# Shaping a minibinder against a DUF1059 protein

The target is a DUF1059 domain-containing protein from Hyphomicrobiales, and the sequence used here may be a single domain of it.

Target sequence: MREEKRMYELDCAGVIPGCARVIRADTESEVFSRAVMQARRMGYDRLPAAMLDRFRENMTEVSERSIQAAG

The starting design is an 83-residue minibinder: SERAELKEALDLAFKLYLAFKDSTSPTGAEQIRRKLEEFARGARGRARAFFEEHARRVKGKNLKDALNILADLQARLGQAIDQ

Modelled complex:
Amino acid sequence: MREEKRMYELDCAGVIPGCARVIRADTESEVFSRAVMQARRMGYDRLPAAMLDRFRENMTEVSERSIQAAG
Amino acid sequence: SERAELKEALDLAFKLYLAFKDSTSPTGAEQIRRKLEEFARGARGRARAFFEEHARRVKGKNLKDALNILADLQARLGQAIDQ
Repeated sequence: MREEKRMYELDCAGVIPGCARVIRADTESEVFSRAVMQARRMGYDRLPAAMLDRFRENMTEVSERSIQAAG
Repeated sequence: SERAELKEALDLAFKLYLAFKDSTSPTGAEQIRRKLEEFARGARGRARAFFEEHARRVKGKNLKDALNILADLQARLGQAIDQ
């Protein structure tokens, strides 16, 4: 009803070597899935458990309003 | 719609990953496999196929490998949503 919709983002820098992108999506699951896809594209056949933990640990919740200027 | 079905499947896979990521259960991988089969029975189309495929991949694996297979499932679902 009110602005309860939150978006999620993950800054790849320092999480996925060689990646400087910021991943944004409506849900944590969508950000997480794109992070896995990105790591696979960067050459990881298996994702280290520590990297997967970093996806979760570095994911931030942002307001829908603050994202609309960047996208 | 298929896109909505794939998004629901992605949320299920993500929650399953979270439920087991810190598990110390010696049967954790088998529990993941069984949940994936359960999800497949409740799904259709590509979502069902993805659940069935990944359940087969988890069979006989340890938890660390099963969790990586779950991460792969989420990537495949995310790719399908974007198509």

The site on the target is mostly helical. Its helices contribute Glu28, Ser29, Glu30, Phe32, Ser33, Arg34, Val36, Met37, Arg40, Leu52, Asp53 and Arg56, and its loops add Asp26 and Arg46. The binder faces it with helices 1 and 4.

All structures and outcomes here are a structural model's predictions, plausible but untested by experiment. Each step makes one replacement in the parent, the best binder so far, and is compared with it.

## 1. p.Asp65Glu

Q: What does p.Asp65Glu, which lengthens an acidic side chain on binder helix 4, do to the design?

A: It scores about level with the parent, which stays. Asp65 forms a salt bridge with target Arg46, whereas glutamate only grazes that arginine, and binder Asn68 stops resting against it too. The same charge at a longer reach need not keep an ion pair, though the loss seems cheap here.

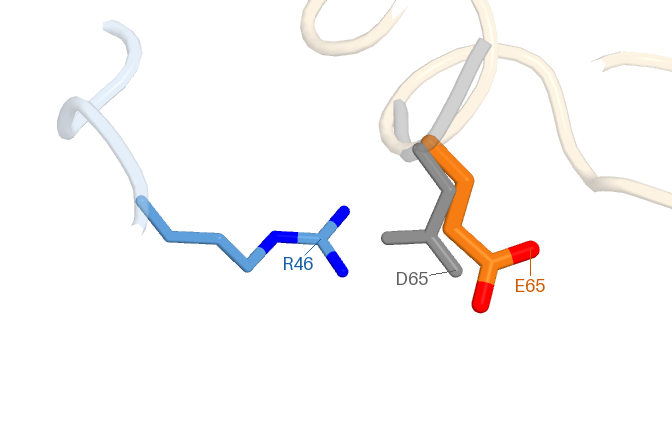
Binder p.Asp65Glu is shown with the old side chain in gray, the new one in orange and target Arg46 in blue. Only one of the repeated predictions is pictured each time, with dashes for its possible hydrogen bonds; the description keeps to bonds found in a majority of the models.

## 2. p.Asp65Ala

Q: What if p.Asp65Ala removes that charge altogether?

A: The variant again scores about even, so Asp65 remains. Alanine has no lasting contact with the target, and binder Asn68 again parts from target Arg46. Both results suggest that this salt bridge contributes little.

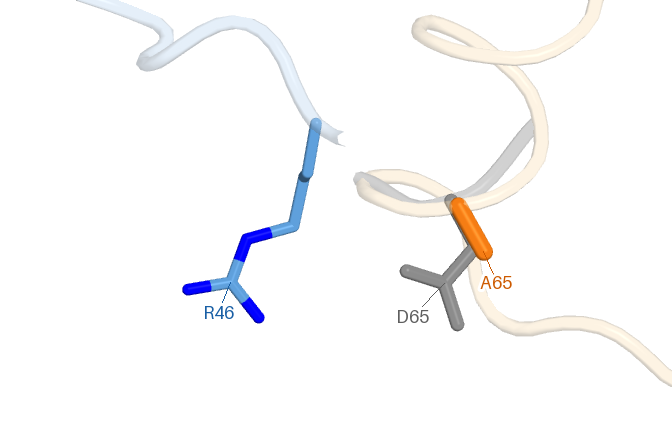
Binder p.Asp65Ala appears with target Arg46.

## 3. p.Gln74Asn

Q: How does a shorter amide on helix 4, p.Gln74Asn, compare?

A: It roughly ties with the parent and is not kept. Gln74 lies against target Phe32 and Ser33. Asparagine still meets Phe32, while its link to Ser33 becomes a backbone hydrogen bond, apparently an even trade.

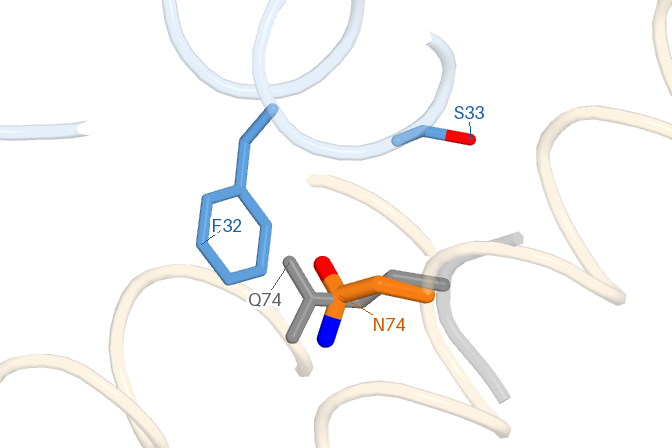
Target Phe32 and Ser33 are drawn with binder p.Gln74Asn.

## 4. p.Lys64Ser

Q: What comes of p.Lys64Ser, which trades a long, positive side chain on helix 4 for a small hydroxyl?

A: This design scores above the parent and takes its place. Lys64 hardly meets target Arg46, but Ser64 hydrogen-bonds to it, with both backbone and side-chain bonding involved. A short polar residue probably fits this target loop better, and removing a positive charge near an arginine may also help.

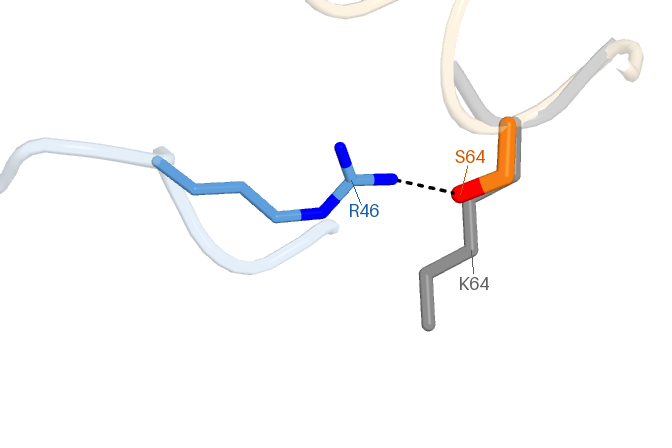
Binder p.Lys64Ser is shown with target Arg46.

## 5. p.Asp72Ala

Q: With Ser64 in place, how does p.Asp72Ala on helix 4 fare?

A: It scores much like the parent, which is retained. The salt bridge from Asp72 to target Arg40 gives way to a glancing contact. Ion pairs near water often gain little over their separately hydrated charges, which may be the case here.

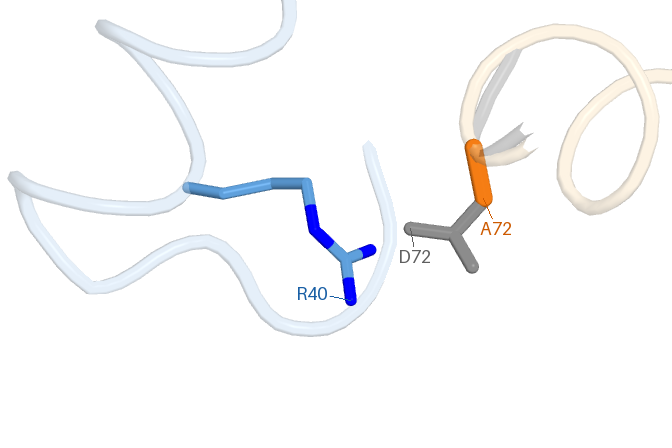
Binder p.Asp72Ala appears with target Arg40.

## 6. p.Phe14Ile

Q: On helix 1, what follows when p.Phe14Ile swaps an aromatic ring for a branched hydrocarbon?

A: The variant scores far below the parent and is dropped. Phe14 nestles against target Glu28, Ser29, Phe32 and Arg56. With isoleucine, the model cannot place the binder reliably, so there are no new contacts to compare. Hydrophobic character alone seems insufficient at this position.

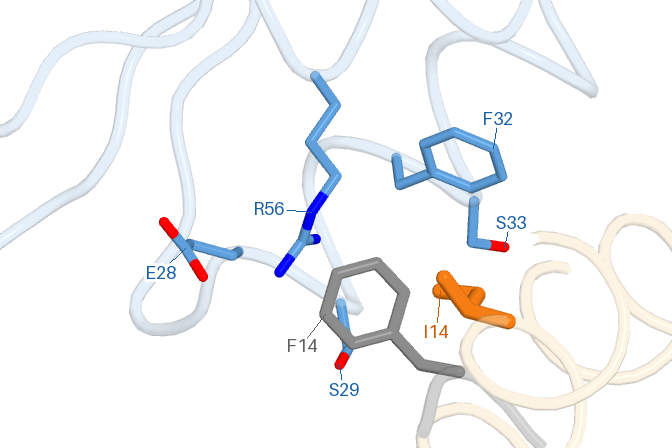
Binder p.Phe14Ile is shown with target Glu28, Ser29, Phe32, Ser33 and Arg56.

## 7. p.Phe14Glu

Q: And what of an acid at the same position, p.Phe14Glu?

A: This too scores far below the parent, so Phe14 stays. Again no trustworthy arrangement of the complex emerges. Glutamate would offer a charge to the ring of target Phe32 and could be repelled by target Glu28, although losing the binder's ring may be reason enough.

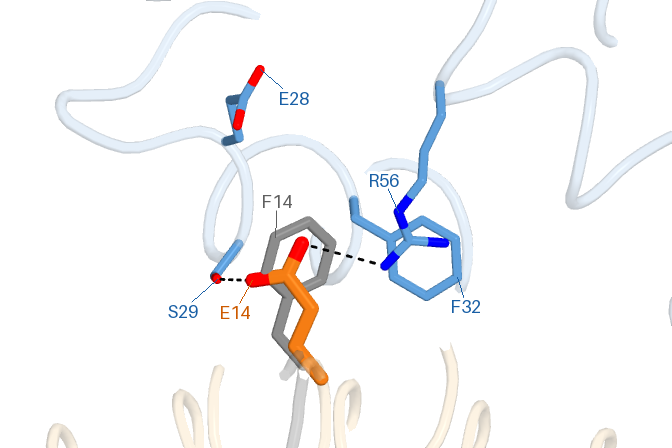
Target Glu28, Ser29, Phe32 and Arg56 are drawn with binder p.Phe14Glu.

## 8. p.Leu10Gly

Q: One turn earlier on helix 1, what is the effect of p.Leu10Gly?

A: Glycine scores far below the parent's leucine and is discarded. Leu10 covers target Ser29, Glu30 and Ser33, while glycine only brushes Ser29. Even polar residues offer surface for packing, and losing it probably hurts. Glycine's flexibility may also destabilize the helix.

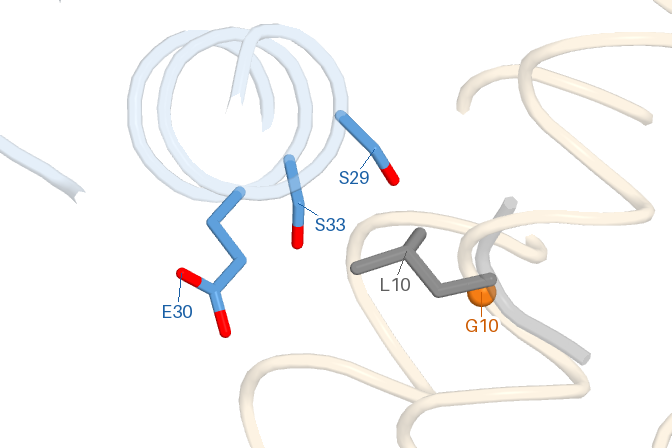
Binder p.Leu10Gly appears with target Ser29, Glu30 and Ser33.

## 9. p.Ala75Phe

Q: How does the design respond when p.Ala75Phe adds a large ring to helix 4?

A: It scores far below the parent, which keeps Ala75. The alanine sits against target Val36. Phenylalanine meets target Met37 instead, and binder Ala71 loses its own contact with Val36. The ring is probably too bulky to let the helices lie close together.

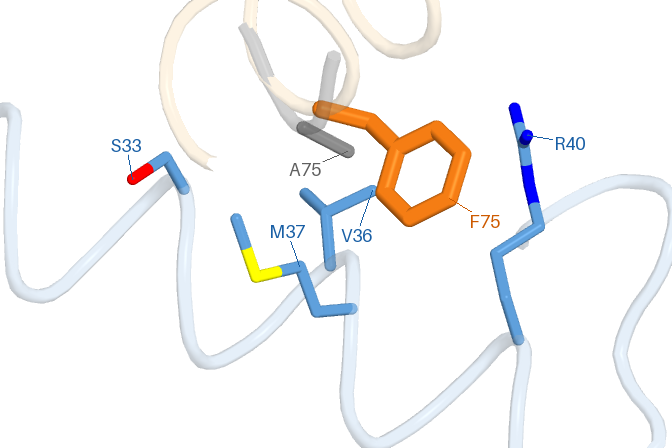
Binder p.Ala75Phe is shown with target Ser33, Val36, Met37 and Arg40.

## 10. p.Lys21Gln

Q: What happens when p.Lys21Gln neutralizes a charge on helix 1?

A: The result is about level, and the parent stands. Lys21 forms a salt bridge with target Asp53, whereas glutamine hydrogen-bonds to target Arg56. One polar contact appears to substitute for the other.

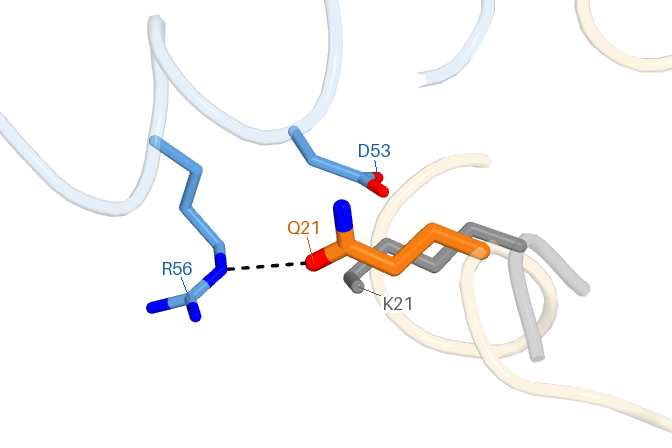
Target Asp53 and Arg56 are drawn with binder p.Lys21Gln.

## 11. p.Tyr17Met

Q: Where does p.Tyr17Met, a flexible side chain in place of a ring on helix 1, leave the design?

A: It scores below the parent and is set aside. Tyr17 touches both Phe32 and Leu52 of the target, but methionine reaches only Phe32. The broad ring probably covers this hydrophobic patch more fully.

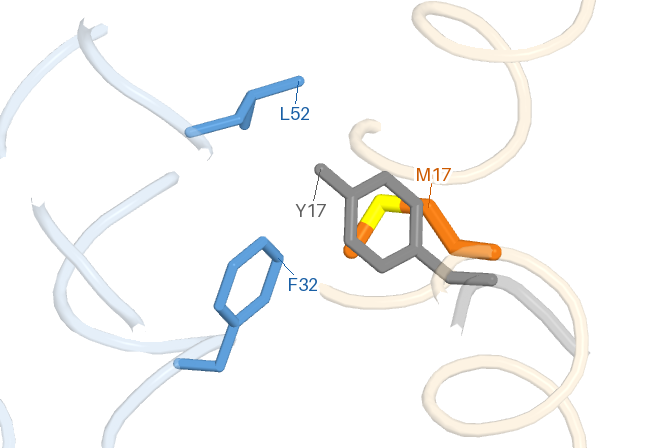
Binder p.Tyr17Met appears with target Phe32 and Leu52.

## 12. p.Asp72Ser

Q: Back on helix 4, how does the small, polar replacement p.Asp72Ser do?

A: It scores on a par with the parent, so Asp72 remains. Like alanine, serine gives up the salt bridge and scarcely reaches target Arg40, further evidence that this pairing is dispensable.

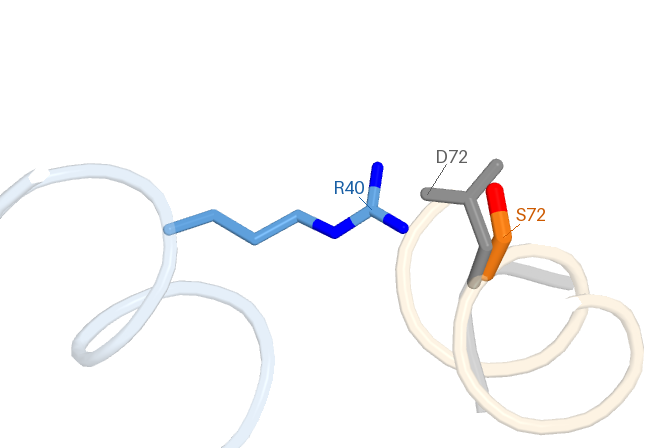
Binder p.Asp72Ser is shown with target Arg40.

## 13. p.Ala71Val

Q: What do the two extra methyl groups of p.Ala71Val do on helix 4?

A: The variant scores above the parent and is carried forward. Ala71 touches target Val36, and valine keeps that contact while extending to target Leu52. Elsewhere, binder Lys7 settles against target Glu30 and binder Asp72 against target Arg40.

There are losses as well: binder Tyr17 leaves target Leu52, binder Ala75 leaves target Val36, and binder Asn68 gives up a hydrogen bond to the backbone of target Leu47. Valine plausibly fills the hydrophobic space better, though the surrounding shifts may contribute.

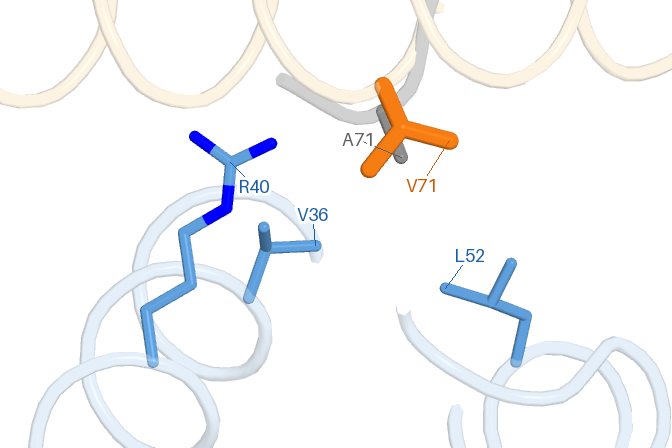
Target Val36, Arg40 and Leu52 are drawn with binder p.Ala71Val.

## 14. p.Asp65Tyr

Q: In a parent carrying Ser64 and Val71, what does an aromatic residue on helix 4, p.Asp65Tyr, bring?

A: It scores far below the parent and is not adopted. The salt bridge to target Arg46 disappears, tyrosine finds no stable partner, and the binder shifts on the target. Binder Leu67 now meets target Phe32 and Leu52, and binder Leu70 also reaches Phe32. Meanwhile, binder Lys7 and Leu10 lose their packing against target Glu30 and Ser33, respectively, and binder Ser64 loses its backbone hydrogen bond to Arg46.

Since glutamate and alanine shed the salt bridge harmlessly in an earlier parent, the likelier cause is tyrosine's bulk and the accompanying shift.

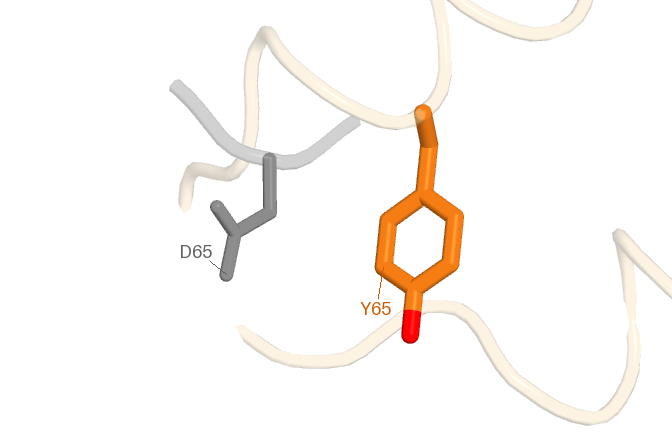
Binder p.Asp65Tyr is shown with the old binder laid onto the new pose and no target residue near enough to draw.

## 15. p.Gln74His

Q: How does a small polar ring on helix 4, p.Gln74His, compare with the amide?

A: The two score about alike, leaving the parent unchanged. In this parent Gln74 lies against target Phe32 alone, and histidine adds target Ser33 without evident benefit. All three residues tried here reach Phe32, which may explain the tolerance.

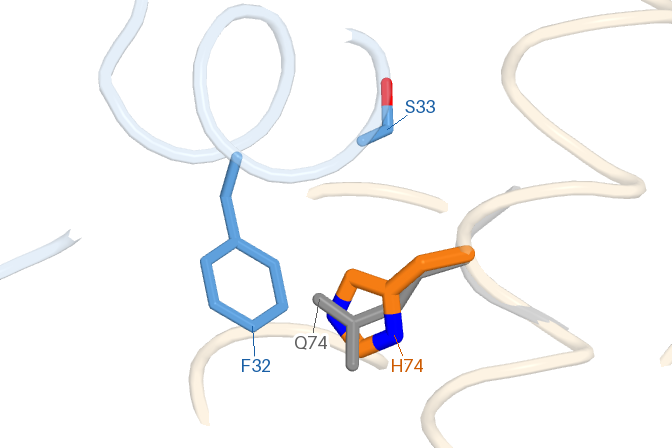
Binder p.Gln74His appears with target Phe32 and Ser33.

## 16. p.Asp82Glu

Q: What does a longer acid, p.Asp82Glu, do near the tip of helix 4?

A: It scores about the same as the parent, and Asp82 is retained. Both acids form a salt bridge with target Arg34. Glutamate also lies along the arginine, but the added contact brings no clear gain.

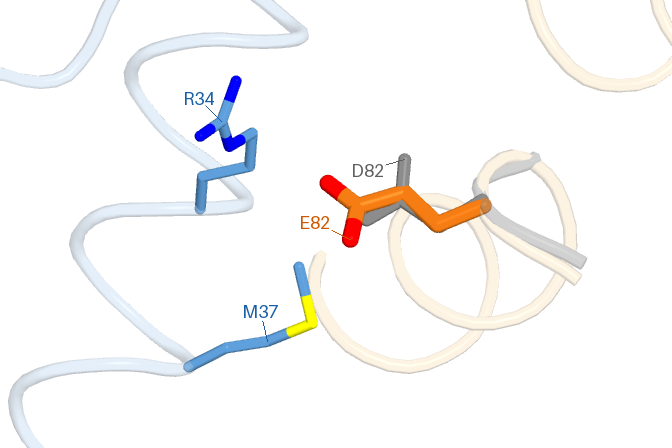
Binder p.Asp82Glu is shown with target Arg34 and Met37.

## 17. p.Phe14Val

Q: How does a compact hydrophobic residue on helix 1, p.Phe14Val, fare?

A: Valine scores far below the parent, which keeps its ring. Phe14 contacts target Glu28, Ser29 and Phe32, and valine holds only the latter two. Binder Gln74 gains a backbone hydrogen bond to target Ser33 and binder Gln79 meets target Met37, yet these do not compensate. Together with isoleucine and glutamate, this points to a need for the ring's size and flat shape.

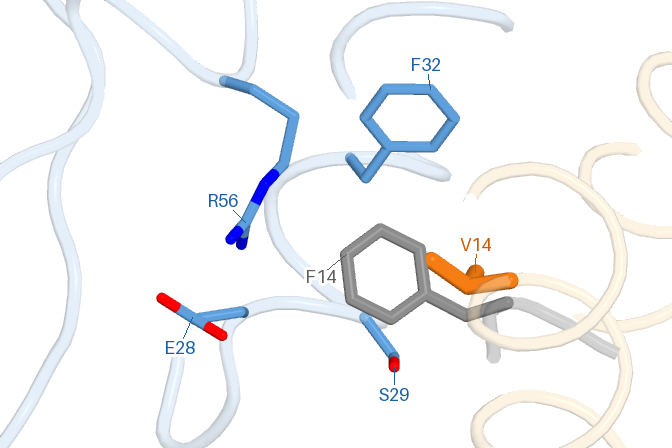
Target Glu28, Ser29, Phe32 and Arg56 are drawn with binder p.Phe14Val.

## What this target wants from a binder

The best design overall carries p.Lys64Ser/p.Ala71Val. It scores far above the start, and its interface is predicted with confidence.

Final sequence: SERAELKEALDLAFKLYLAFKDSTSPTGAEQIRRKLEEFARGARGRARAFFEEHARRVKGKNLSDALNILVDLQARLGQAIDQ

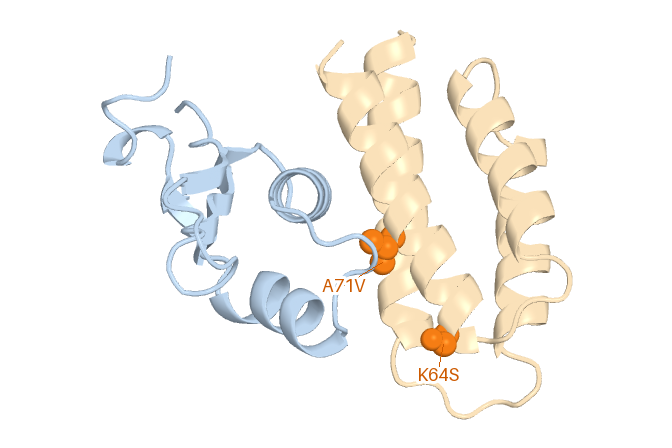
The whole final complex shows the target in pale blue and the binder in pale orange, with side chains that differ from the start as orange spheres.

On binder helix 1, the predictions favor substantial packing residues: Leu10 against target Ser29, Glu30 and Ser33, and the aromatic Phe14 and Tyr17 around target Phe32. On helix 4, they favor a small hydrogen-bonding serine at position 64 beside target Arg46, a modest hydrophobic valine at 71 spanning target Val36 and Leu52, and a small residue at 75.

Several polar positions look more forgiving. The salt bridges of binder Lys21, Asp65 and Asp72 can each be lost singly with little predicted change, position 82 accepts either acid, and position 74 accepts glutamine, asparagine or histidine. The predictions argue against removing the rings at binder positions 14 and 17, putting glycine at 10, or adding a bulky aromatic side chain at 65 or 75.